# Reading a minibinder interface on an aminoacyl carrier protein

The binder covers a largely helical surface of the Tsukamurella aminoacyl carrier protein, where hydrophobic side chains lie among polar and charged ones.

Target sequence: MLVGGAVDEAIRSIVAAHGRLTRPIAEIAGGDDLFALGLTSHAAVNVMLAIEDRFTIEFPDASMTKNTFSTLDSLAATVRELAG

Starting minibinder, 67 residues: SIWDAVKAIGEVEARELGLEVSEVKDAVDAIVEEFKKNPLPSPEDTFFAALREVLKAVQEVAAAKNQ

This is the structural model for those sequences.
Amino acid sequence: MLVGGAVDEAIRSIVAAHGRLTRPIAEIAGGDDLFALGLTSHAAVNVMLAIEDRFTIEFPDASMTKNTFSTLDSLAATVRELAG
Amino acid sequence: SIWDAVKAIGEVEARELGLEVSEVKDAVDAIVEEFKKNPLPSPEDTFFAALREVLKAVQEVAAAKNQ
Repeated sequence: MLVGGAVDEAIRSIVAAHGRLTRPIAEIAGGDDLFALGLTSHAAVNVMLAIEDRFTIEFPDASMTKNTFSTLDSLAATVRELAG
Repeated sequence: SIWDAVKAIGEVEARELGLEVSEVKDAVDAIVEEFKKNPLPSPEDTFFAALREVLKAVQEVAAAKNQ
């Protein structure tokens, strides 16, 4: 089982690098709506591809929803499910 | 249309990676045509799945060019 904090920290790093958000990642809470903060569909998919590469996982088509990418917490939950 | 949006985003990605649109157009068009032919049950799911495959293909072209 992956350590929860390590997954959360890796996801924050990926979103900071690829999310193109206007706010520093440190100011974003795990439940904040990333699309309201400026995440585009283009950036969301690039975040997902970077996560797949980092964790050696593949998001199924069913996880390719706006809800999956809506918060840092939802991304982390999905990664834990797939990597577990 | 969602297909025009997917193609436009693929072109943006290509330009950001230093490619010309002509280098990715055939791959992008093929992916879009396959999803038009075999869409997922949800239009939103179809959009994200098509975009995923398009961006993945564009990134692979760019990676191959740097070798």

Binder helix 3 lies across target Ser41, Val45, Met48 and Met64, while helix 1 meets target Arg20, His42 and Asn46. The structures are computed, so every effect on binding is a prediction rather than a measurement. Each variant makes one substitution in the incumbent, the best design so far, and is compared with it.

## Helix 3 and the preceding loop

What does Leu55Met do on binder helix 3?

Result: The variant ranks far lower. Leucine rests against target His42 and Val45, whereas methionine yields no reliably placed complex. A flexible, unbranched chain may fill this spot less well.

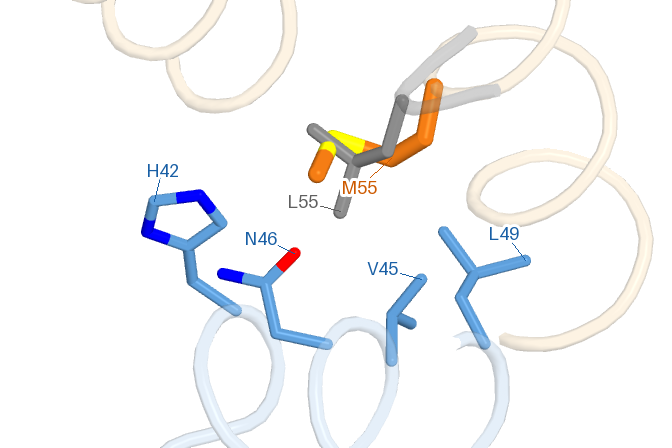
Leu55Met, with the old side chain gray, the new one orange, and target His42, Val45, Asn46 and Leu49 blue. In every panel, a dashed line is a polar contact in that particular model; the description keeps to bonds found in a majority of the models.

How does the same exchange fare in the binder's loop, as Leu40Met?

Result: Predicted binding is about the same, and leucine stays. Both side chains lie against target Asp61.

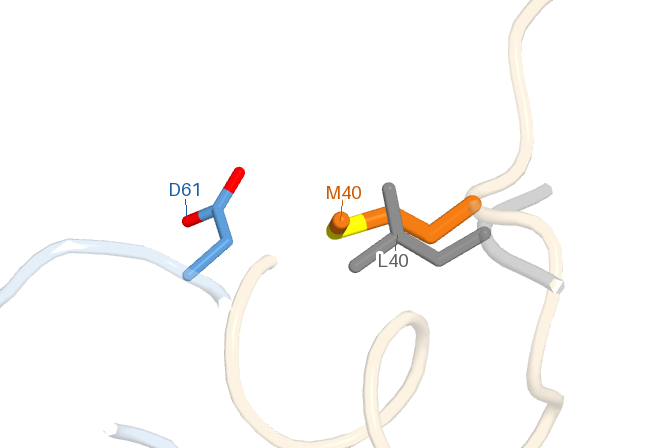
Leu40Met beside target Asp61.

What follows from Arg52Lys on helix 3?

Result: Predicted affinity rises, and this variant becomes the incumbent. Like arginine, lysine contacts target Met48 and Met64, forms a salt bridge with Glu52 and hydrogen-bonds to the Phe59 backbone. It gives up the bridge to target Glu58 but adds packing against Val45 and Leu49. Its slimmer tip may let the chain settle along these hydrophobic residues.

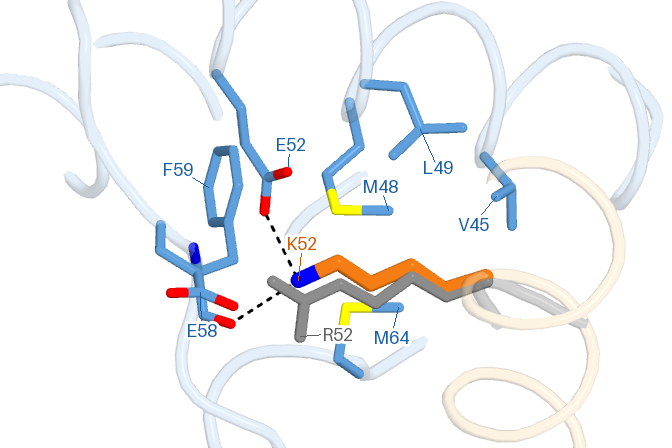
Arg52Lys among target Val45, Met48, Leu49, Glu52, Glu58, Phe59 and Met64.

## Helix 1 and the contact face of helix 3

How does Ala5Glu, on binder helix 1, compare?

Result: It ranks higher and is carried forward with Lys52. Neither residue has a lasting contact with the target. Elsewhere, binder Glu44 gains target Thr65, and binder Phe48 gains Thr65 and Phe69. The effect seems indirect, and the contacts do not reveal its cause.

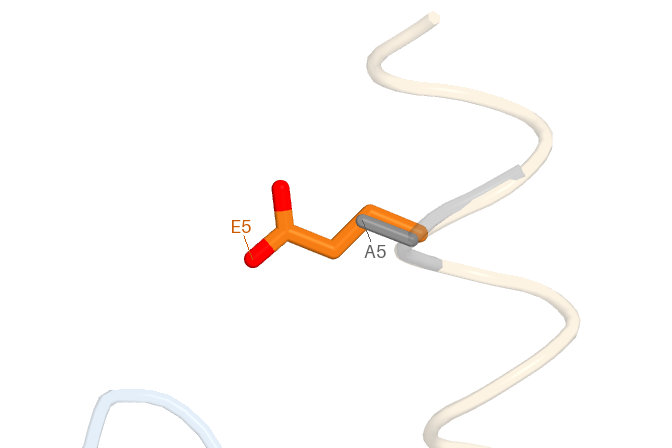
Ala5Glu, with no target residue near enough to draw.

What happens with Lys56Gly on helix 3?

Result: Predicted binding is much weaker. Lysine leans on target Leu49, which glycine hardly reaches. Binder Glu44 and Phe48 also lose target Thr65, and Glu44 loses a hydrogen bond to the target Lys66 backbone. Glycine's flexibility may unsettle the helix, which could explain these distant losses.

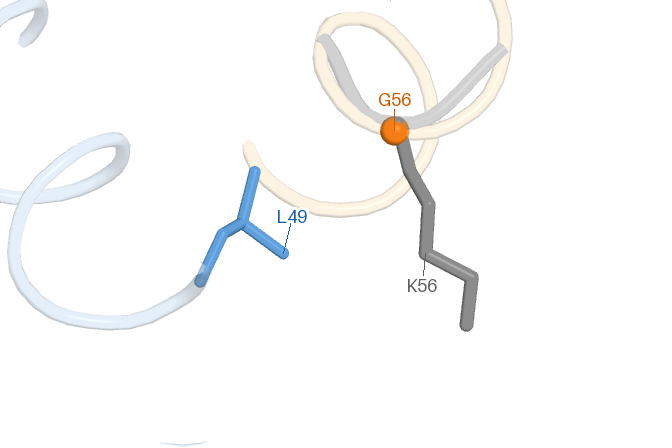
Lys56Gly next to target Leu49.

Where does Phe48Ile, also on helix 3, rank?

Result: It ranks far worse. The ring spans target Ser41, Val45, Met64, Thr65, Lys66 and Phe69, but isoleucine reaches only Met64. Binder Glu44 and Lys52 lose contacts too. Hydrophobicity apparently cannot replace the ring's breadth.

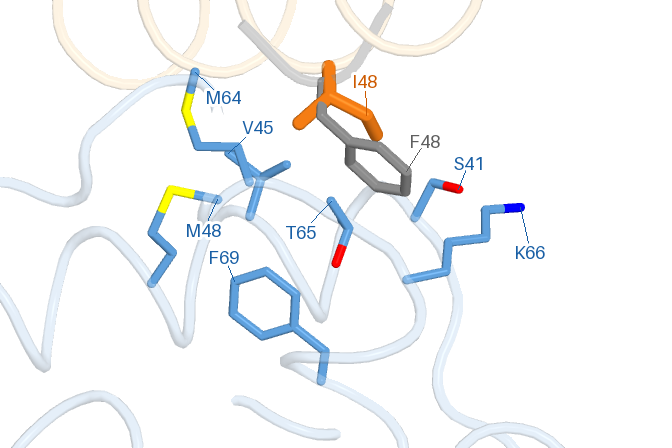
Phe48Ile among target Ser41, Val45, Met64, Thr65, Lys66 and Phe69.

What is the effect of Leu55Val?

Result: Predicted affinity falls. Valine keeps target Val45 but trades His42 for Leu49, perhaps because it is shorter. Binder Glu13 loses its hydrogen bond to target Asn46, binder Glu44 loses its contacts, and binder Glu53 approaches the like-charged target Glu58.

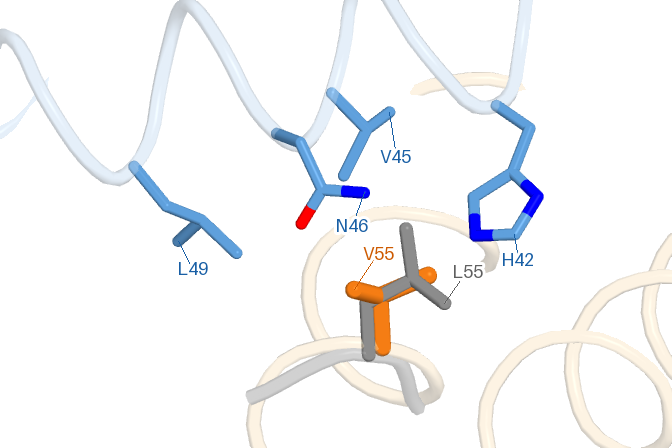
Leu55Val with target His42, Val45, Asn46 and Leu49.

How does the incumbent respond to Lys52Tyr?

Result: The variant ranks lower. Tyrosine retains target Met48, Leu49 and Met64 and adds Val45, but meets target Glu52 through packing and a hydrogen bond in place of a salt bridge. Binder Phe48 loses target Val45, and binder Glu44 exchanges its contacts for packing on target Lys66. The charge pair may be worth more than the added bulk.

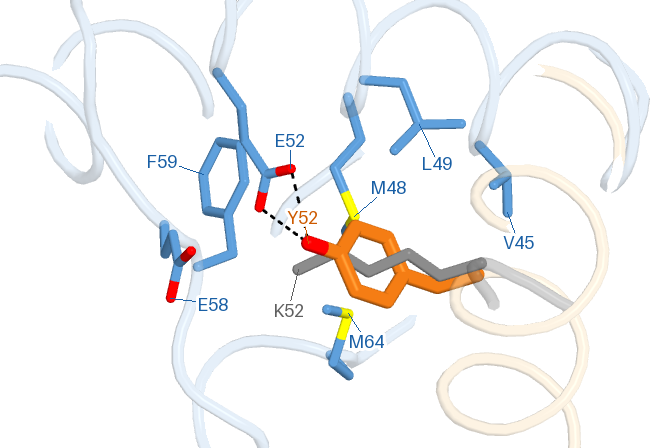
Lys52Tyr among target Val45, Met48, Leu49, Glu52 and Met64.

What does Val12Ile do on helix 1?

Result: The ranking is essentially level, so valine stays. Either residue sits against target His42, and the extra carbon finds no new partner.

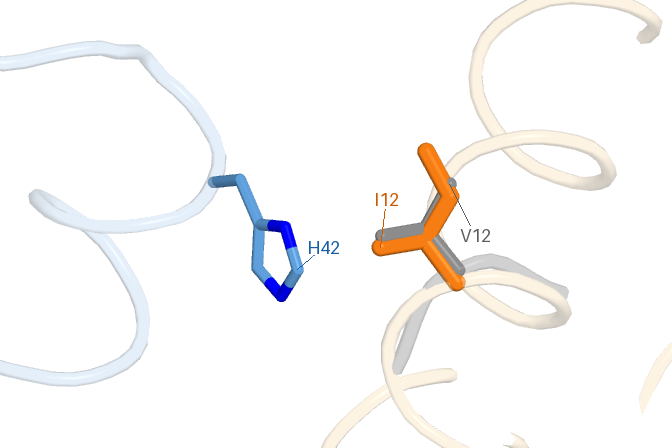
Val12Ile beside target His42.

What comes of Phe48Gln on helix 3?

Result: Predicted affinity falls sharply. Phenylalanine's broad contact, including target Val45, Met64 and Phe69, gives way to a complex that cannot be modeled with confidence. A polar amide probably suits this patch poorly and, like isoleucine, lacks the ring's surface.

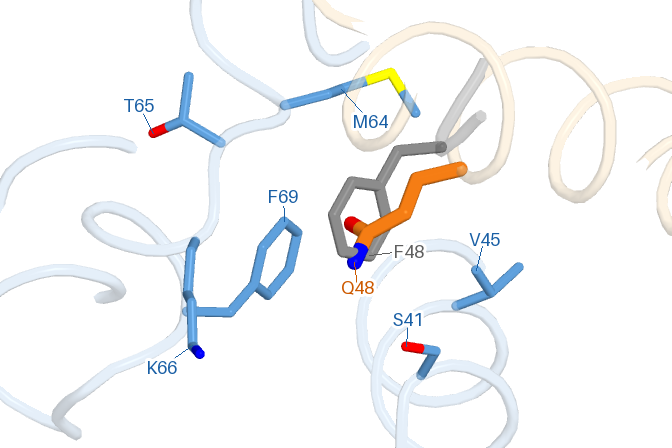
Phe48Gln with target Ser41, Val45, Met64, Thr65, Lys66 and Phe69.

How does Glu44Met fare near the start of helix 3?

Result: It ranks much lower. Glutamate touches target Thr65 and hydrogen-bonds to the Lys66 backbone, while methionine holds no steady contact. Binder Phe48 also loses target Thr65, Lys66 and Phe69, suggesting that the carboxylate helps seat this end of the helix.

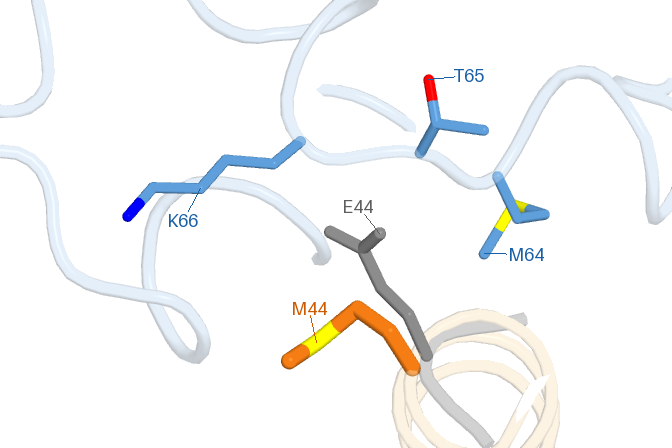
Glu44Met near target Met64, Thr65 and Lys66.

What about Glu16Tyr on helix 1?

Result: Predicted binding is weaker. The salt bridge to target Arg20 is replaced by ring packing against His42, and binder Glu44 loses target Thr65. A neutral ring seems a poor trade for the charge pair.

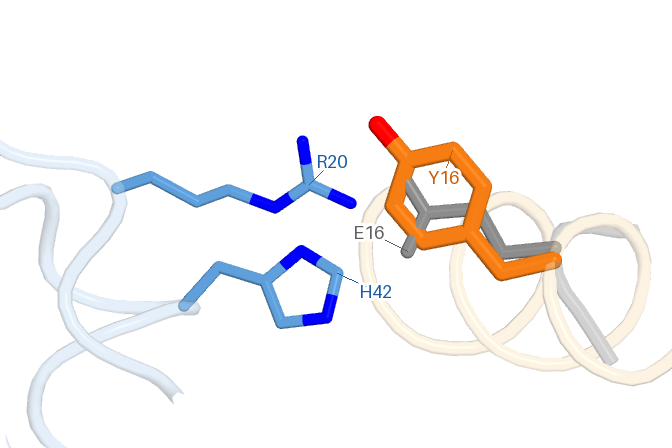
Glu16Tyr with target Arg20 and His42.

## The middle of helix 3

Where does Lys52Phe stand against the incumbent?

Result: It ranks far worse. Lysine pairs with target Glu52 and lies along Met48, Leu49 and Met64, but phenylalanine leaves the binder's placement uncertain. It lacks both lysine's charge and tyrosine's hydroxyl, consistent with a need for a polar partner for that target glutamate.

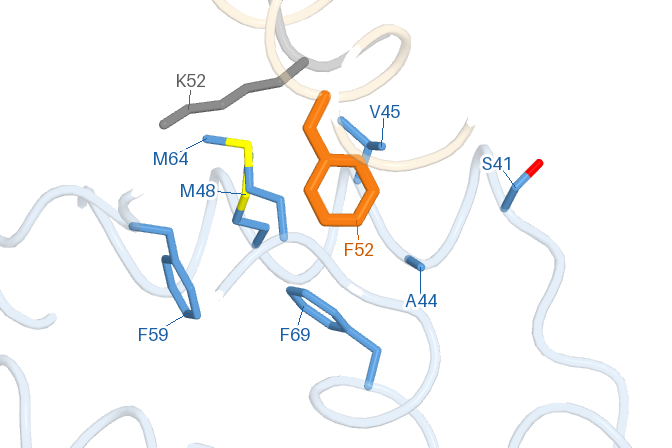
Lys52Phe with target Val45, Met48, Phe59, Met64 and Phe69.

What follows from Leu55Phe?

Result: Predicted binding is far weaker. The ring keeps target His42 and Val45 and adds Leu49, but binder Val12 loses His42 and binder Glu13 loses its bond to target Asn46. Binder Glu44 trades target Thr65 for packing and a salt bridge with Lys66, while binder Asp45 picks up Thr65. The larger side chain may shift the whole interface.

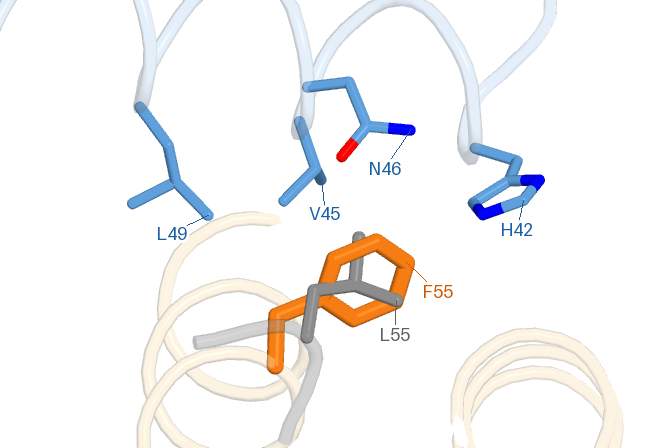
Leu55Phe beside target His42, Val45, Asn46 and Leu49.

How does Leu51Phe compare, one helical turn away?

Result: Predicted affinity falls steeply. Leucine fits against target Ser41 and Val45, whereas the variant has no dependable docked arrangement. The space may be too tight for a ring.

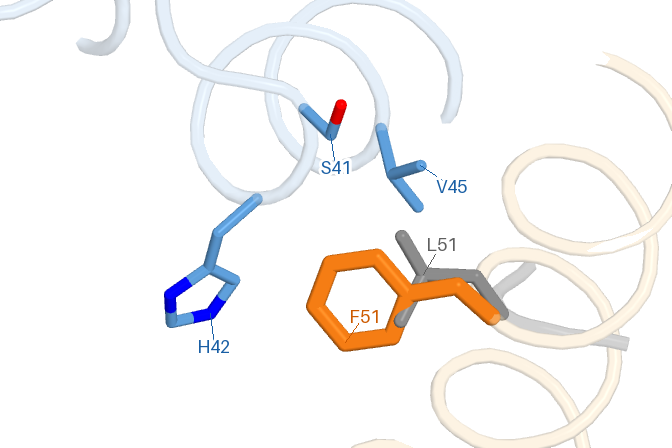
Leu51Phe near target Ser41, His42 and Val45.

## Around target Asp61 and His42

What does Asp45Ile do early in binder helix 3?

Result: The variant ranks far higher and becomes the incumbent. Aspartate only grazes target Asp61, Ala62, Met64 and Thr65. Isoleucine settles against Asp61, and binder Lys52 regains target Val45. Removing a negative charge near an acidic residue plausibly relieves repulsion, though the added packing may also contribute.

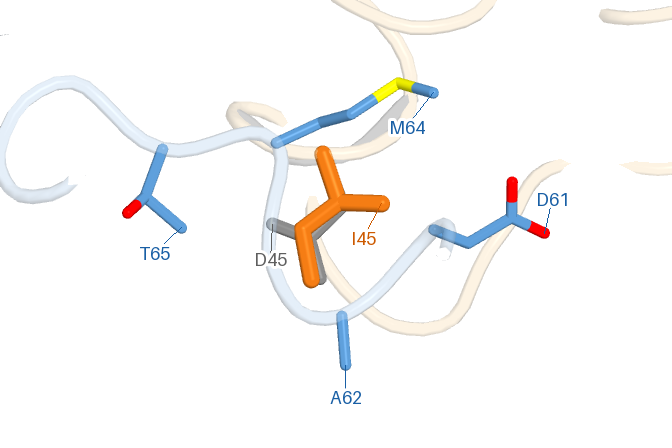
Asp45Ile with target Asp61, Ala62, Met64 and Thr65.

What happens with Leu40Gly in the binder's loop?

Result: Predicted affinity is about unchanged, and leucine is retained. Glycine gives up the contact with target Asp61, which therefore seems to contribute little.

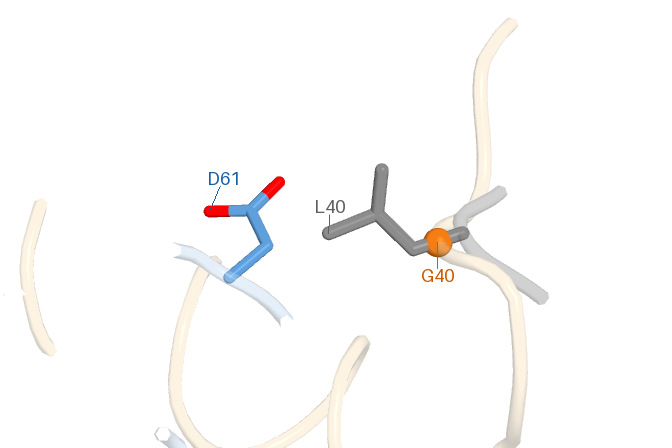
Leu40Gly beside target Asp61.

How does Val12Ile fare with binder Ile45 in place?

Result: Again the variant ranks about even, and valine stays. Both side chains contact target His42, as before.

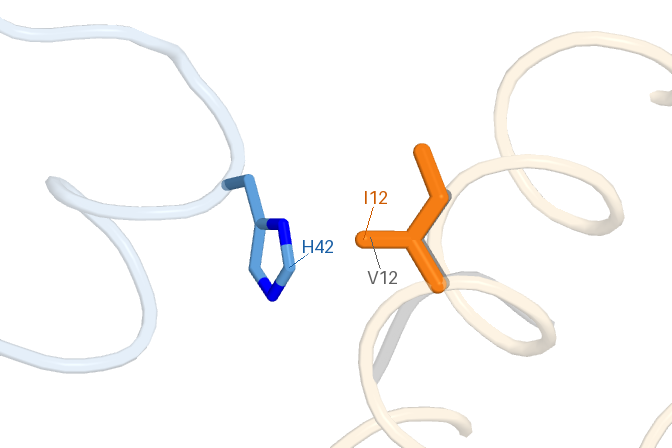
Val12Ile next to target His42.

## The whole interface

The best design overall carries Ala5Glu, Asp45Ile and Arg52Lys. It ranks far better than the start, and its interface is modeled with confidence.

Final sequence: SIWDEVKAIGEVEARELGLEVSEVKDAVDAIVEEFKKNPLPSPEITFFAALKEVLKAVQEVAAAKNQ

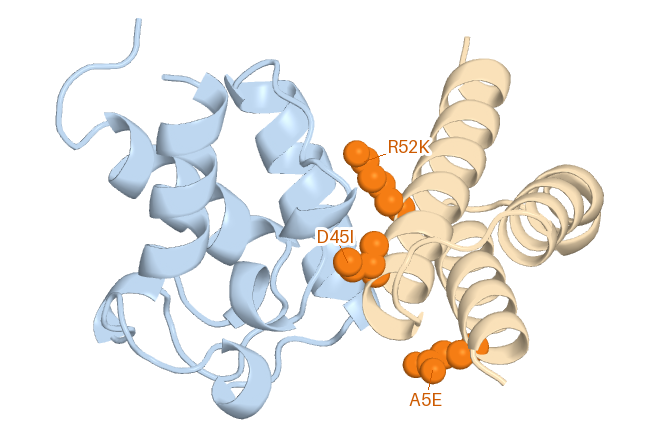
The final complex, with the target pale blue, the binder pale orange and the side chains that differ from the start as orange spheres.

The predictions favor an interface carried by binder helix 3. It wants a broad aromatic ring at position 48 and leucines at 51 and 55, all meeting target Val45. Around them, it favors glutamate at 44 for the target Lys66 backbone, isoleucine over aspartate at 45 beside target Asp61, and lysine at 56 to reach target Leu49. At 52, lysine ranks best of the residues tried, combining hydrophobic packing with a charge for target Glu52 and Glu58.

On helix 1, the predictions favor glutamate at 16 opposite target Arg20 and, apparently indirectly, glutamate at 5. Binder Glu13 and Gln59 hydrogen-bond to target Asn46, though no variant tests them. Binder positions 12 and 40 tolerate the substitutions tried.

The changes to avoid, by these predictions, are aromatic rings at binder positions 16, 51, 52 and 55, methionine at 44 or 55, valine at 55, glycine at 56, and loss of the ring at 48.